The target was a bacteriophage HK97-gp10 tail component from Actinomadura madurae, or possibly one domain of it. Its site combined strand and helix surfaces with both ends of the chain.

Target sequence: MPAGIDRPFRTVRVHVQTKHAATDRTGPEVAADALQNWYDNRVRRGARVTPVGVGERGYGVTDKATYVVIVARVEVFDVHAKFRVSNAVVDVSARTHDQPGVEERAQVDGLAKRVAARLNSFG

The binder was a nanobody, numbered sequentially along its chain rather than by an antibody scheme.

Starting sequence: QVQLQESGGGLVAAGGSLRLSCAASGNISSSYVMGWYRQAPGKERELVASIISNGGTLYADSVKGRFTISRDNAKNTVYLAMASLKPEDTAVYYCAATDLLRILLYGPGPGNYPYWGQGTQVTVSS

All structures and binding effects here were inferred by computation, not observed. Every replacement was made in the nanobody, and each mutant was built from and compared with the current lead, initially the starting design.

The first mutant changed glycine 107 to asparagine, and its predicted affinity stood far below that of the lead. Gly107, in CDR3, had only grazed the target's Arg118, and the mutant could not be placed reliably. The loop may have needed glycine's backbone freedom.

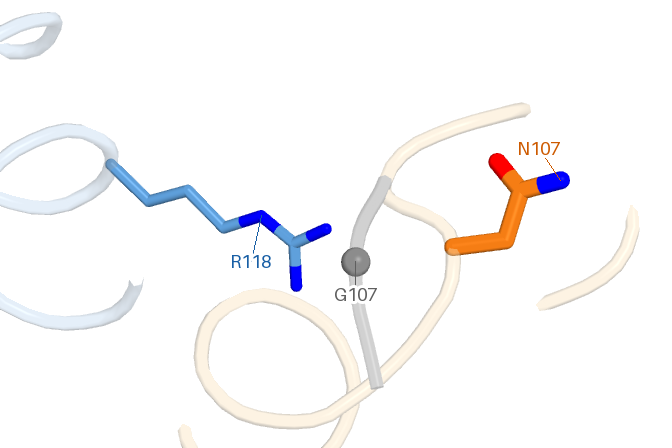
Glycine 107 to asparagine near target Arg118, with the old side chain gray, the new orange and target residues blue. Only one of the repeated predictions is pictured each time, with dashes for its possible hydrogen bonds; the text counts only contacts that most of the models share.

Changing arginine 102 to tyrosine, also in CDR3, was predicted to destabilize the complex. Neither side chain touched the target consistently, so the contacts did not explain the loss.

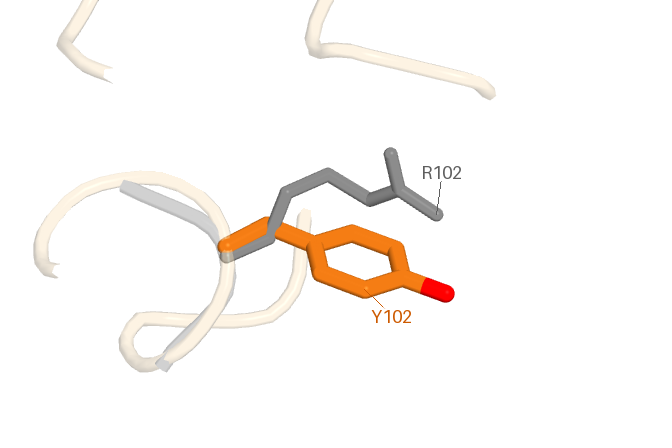
Arginine 102 to tyrosine, with no target residue close enough to draw.

The next mutant combined threonine 57 to arginine, leucine 100 to asparagine, leucine 105 to isoleucine and tyrosine 106 to isoleucine. Its computed binding was much weaker. In the lead, Leu105 lay against target Pro2 and Val14 and hydrogen-bonded through its backbone to Arg118, while Tyr106 covered Met1 and Pro2. Two β-branched isoleucines may have distorted this segment, but no dependable structure emerged to show which replacement mattered.

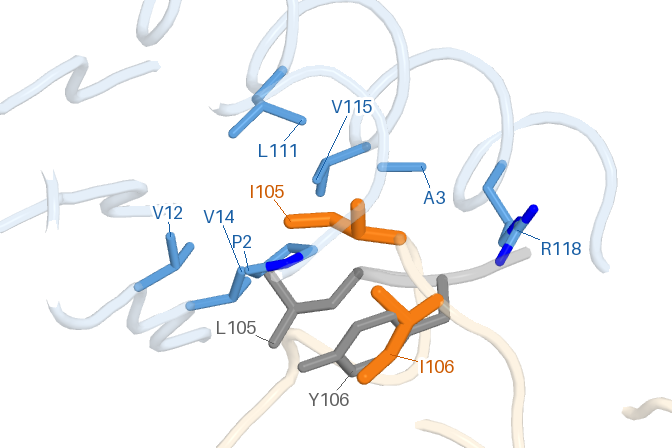
Leucine 105 and tyrosine 106 to isoleucine, near target Pro2, Val14 and Arg118.

Asparagine 54 to serine came together with threonine 57, leucine 101 and proline 110, each to alanine. By prediction, this mutant probably bound better than the lead. In CDR2, position 54 gave up a faint contact with target Thr18, and the backbone hydrogen bond of position 57 moved from target Gly123 to Phe122. In CDR3, Ala101 barely reached target Val14, against which leucine had rested, and position 110 stayed clear, but Leu105 gained contact with target Leu111. Smaller side chains may have let the loops settle, though none could be credited alone. All four were carried into the new lead.

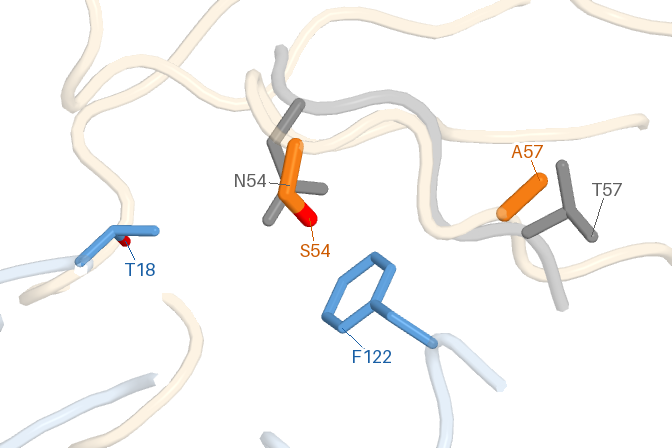
Threonine 57 to alanine and asparagine 54 to serine, near target Thr18 and Phe122.

With valine 33 to isoleucine, alanine 57 to glycine, leucine 58 to isoleucine and leucine 100 to tryptophan, the modelled interaction suffered severely. Val33, in CDR1, and Leu58 had both pressed against target Phe122, and Leu100 had brushed Val16. The mutant had no clear binding orientation; reshaping the pocket around Phe122 or crowding Val16 could each have contributed.

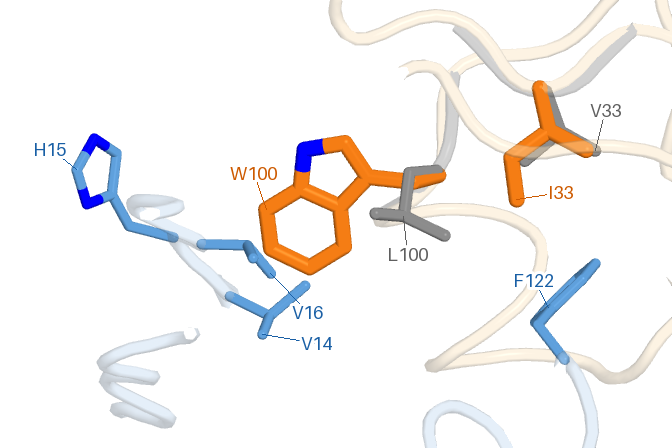
Leucine 100 to tryptophan and valine 33 to isoleucine, overlaid on the lead's pose near target Val16 and Phe122.

Isoleucine 103 to arginine, in CDR3, was expected to strengthen binding. Both side chains packed against target Phe122, but now Ser50 joined them there, and the Ala57 backbone bonded to target Gly123. Arginine's long stem and flat, charged tip suit an aromatic ring and may have seated it better. This mutant became the lead.

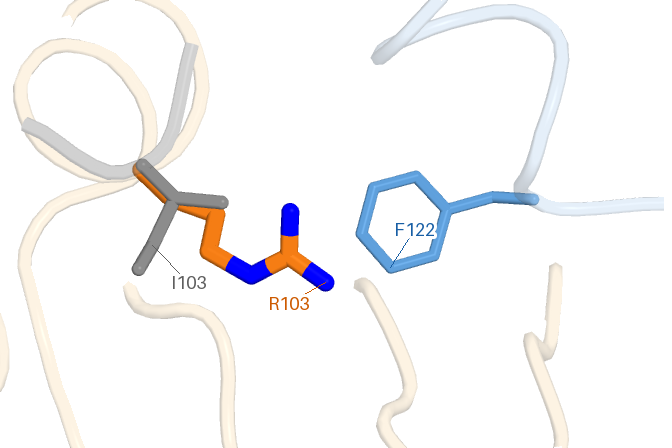
Isoleucine 103 to arginine beside target Phe122.

After serine 50 to phenylalanine, alanine 101 to tyrosine, arginine 103 to glutamine and leucine 104 to tyrosine, predicted affinity fell far below the lead's. Ser50 and Arg103 had flanked target Phe122, while Leu104 had nestled among Val115, Arg118 and Leu119 on the target's helix. Three new aromatic rings perhaps overfilled the interface, although the mutant's placement was too uncertain to tell.

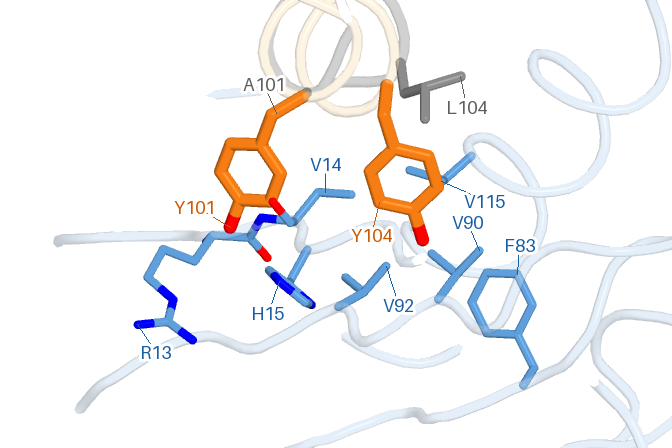
Leucine 104 and alanine 101 to tyrosine, overlaid on the lead's pose near target Val14 and Val115.

Leucine 104 to proline was computed to destabilize the complex greatly, leaving no credible bound structure. Besides packing against the helix, Leu104 had made a backbone hydrogen bond to target Arg118. Proline lacks leucine's reach and restricts the backbone, so it plausibly upset both interactions.

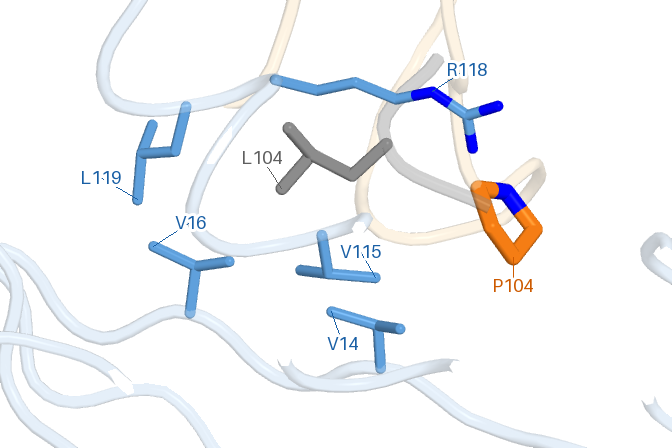
Leucine 104 to proline, overlaid on the lead's pose near target Val115, Arg118 and Leu119.

A mutant with leucine 58 to aspartate, arginine 103 to leucine, tyrosine 106 to leucine and proline 114 to isoleucine was much weaker in prediction. Asp58 still met target Ser121 and Phe122, but put a charge beside the ring. Leu103 only skimmed Phe122, Leu106 left the target's Met1 and Pro2, and position 114 remained out of contact. The Ser50 packing and Ala57 hydrogen bond also vanished, suggesting a looser hold on both ends of the target chain.

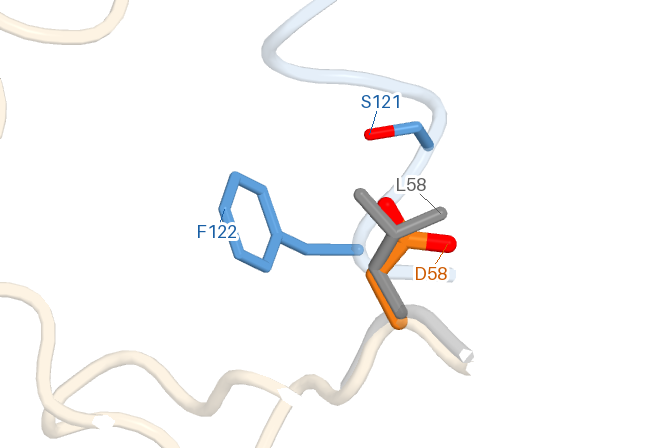
Leucine 58 to aspartate beside target Ser121 and Phe122.

Isoleucine 52 to methionine, glycine 56 to aspartate, leucine 58 to tyrosine and glycine 107 to proline were combined next. As modelled, the mutant probably bound far worse, and its position was unresolved. Ile52 and Leu58 had helped enclose target Phe122, with Gly56 at the rim. Altering that enclosure or stiffening CDR3 with proline might have been responsible.

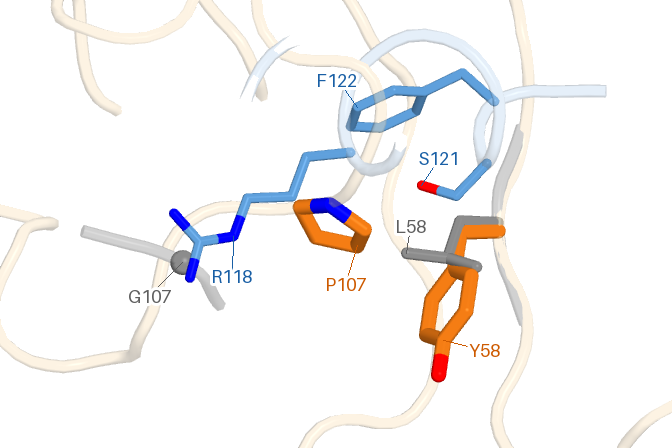
Leucine 58 to tyrosine and glycine 107 to proline, overlaid on the lead's pose near target Arg118, Ser121 and Phe122.

The computed interaction was essentially unaffected by alanine 57 to threonine. The hydrogen bond to target Gly123 persisted, as suited a bond between backbones, although Arg103 no longer packed against Phe122. The lead kept alanine.

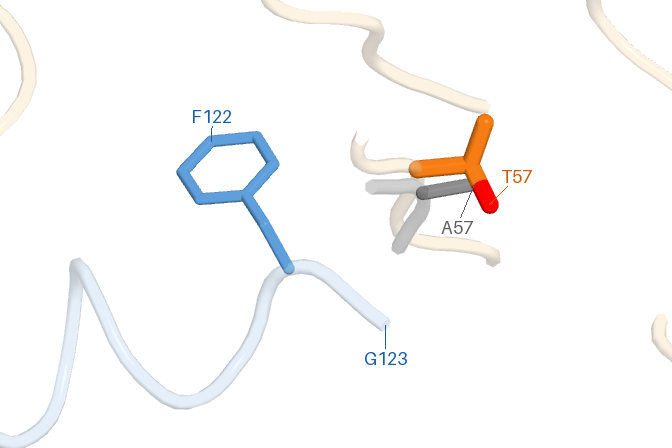
Alanine 57 to threonine beside target Phe122 and Gly123.

Restoring four starting residues, by serine 54 to asparagine, alanine 57 to threonine, arginine 103 to isoleucine and alanine 110 to proline, was expected to weaken binding sharply. Asn54 gained packing with target Thr18 and a hydrogen bond to Asn87, and the nanobody's Ser31 bonded to the backbone of target Val16. However, Val33, Ser50 and position 103 all lost their packing against Phe122. The new polar contacts apparently did not compensate. Threonine 57, tolerated alone, was an unlikely cause.

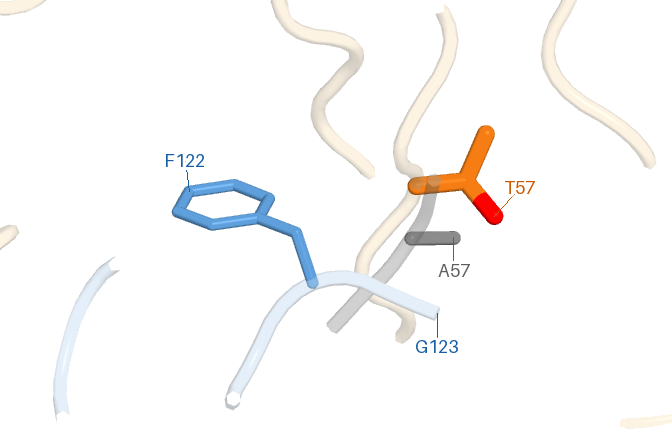
Alanine 57 to threonine, one of this mutant's replacements, beside target Phe122 and Gly123.

With serine 50 to aspartate, isoleucine 52 to serine, tyrosine 106 to phenylalanine and glycine 107 to asparagine, predicted affinity lay far beneath the lead's. Phe106 preserved the contacts with target Met1 and Pro2, and Asn107 hydrogen-bonded to Arg118. Yet Ser52 scarcely reached Phe122, Asp50 set a charge against it, and the Ala57 backbone bond was lost. A more polar pocket probably suited the ring poorly, and asparagine 107 had already fared badly alone.

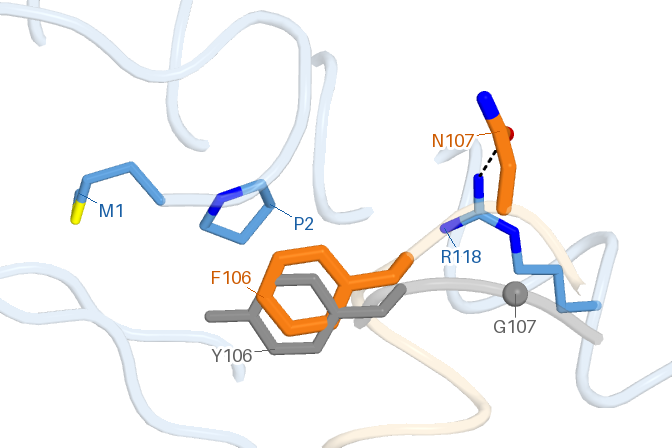
Tyrosine 106 to phenylalanine and glycine 107 to asparagine, near target Met1, Pro2 and Arg118.

Glycine 56 to asparagine, in CDR2, left the modelled stability of the complex about unchanged. Asparagine packed against target Phe122 and Gly123, which glycine had hardly touched, but Arg103 lost its contact with Phe122. The two effects may have cancelled, and the lead was retained.

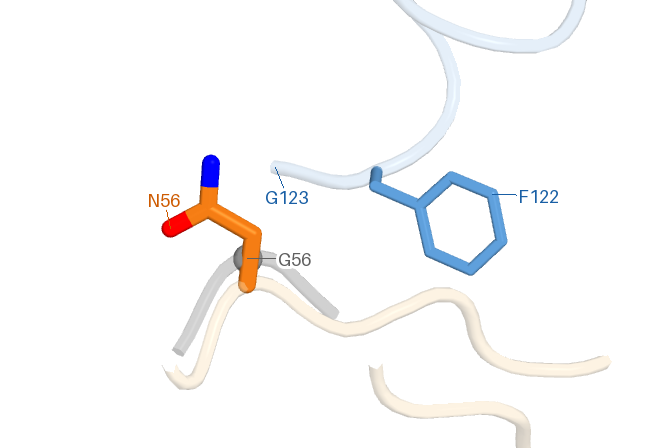
Glycine 56 to asparagine beside target Phe122 and Gly123.

Serine 50 to leucine, leucine 58 to asparagine, arginine 103 to lysine and leucine 104 to valine together gave far weaker predicted binding, with no trustworthy placement. The first three positions had bordered target Phe122, and valine offered less reach toward the helix than Leu104. The individual effects could not be separated.

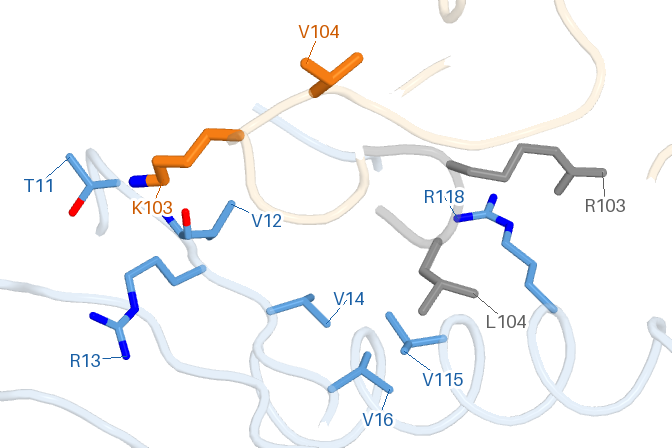
Leucine 104 to valine and arginine 103 to lysine, overlaid on the lead's pose near target Val14, Val115 and Arg118.

The best design therefore carried Ser54, Ala57, Ala101, Arg103 and Ala110. It was predicted to bind far better than the starting nanobody, with a confidently modelled interface.

Final sequence: QVQLQESGGGLVAAGGSLRLSCAASGNISSSYVMGWYRQAPGKERELVASIISSGGALYADSVKGRFTISRDNAKNTVYLAMASLKPEDTAVYYCAATDLARRLLYGPGAGNYPYWGQGTQVTVSS

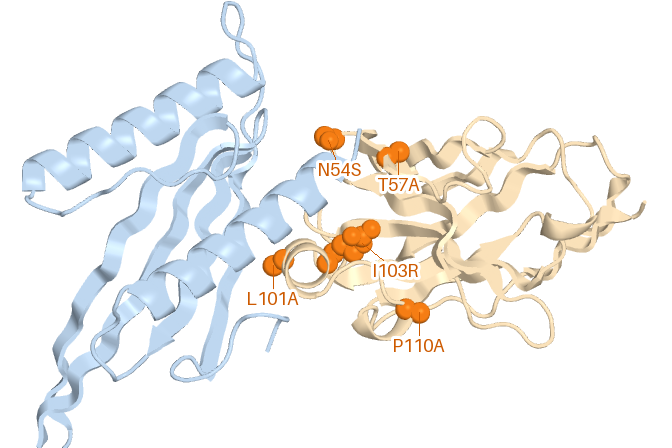
The final complex, with the target pale blue, the nanobody pale orange and side chains differing from the start as orange spheres.

For this target, the predictions favored enclosing its Phe122 with the nanobody's aliphatic Val33, Ile52 and Leu58, a small Ser50 and the long Arg103. Position 57 supplied a backbone hydrogen bond to target Gly123 and accepted alanine or threonine. A second, hydrophobic patch rested on CDR3: Leu104 against the target's helix, Leu105 against its Pro2, Val12, Val14 and Leu111, and Leu100 against its Val16. Leu104 and Leu105 also bonded through their backbones to target Arg118, while an aromatic ring at 106 covered the target's amino terminus.

The predictions argued against proline at 104, tyrosine at 102 and asparagine in place of Gly107. Less certainly, since the replacements came in groups, they disfavored acidic residues beside target Phe122, added bulk at 50, 100 and 101, and new hydrogen bonds gained at the expense of packing around that ring.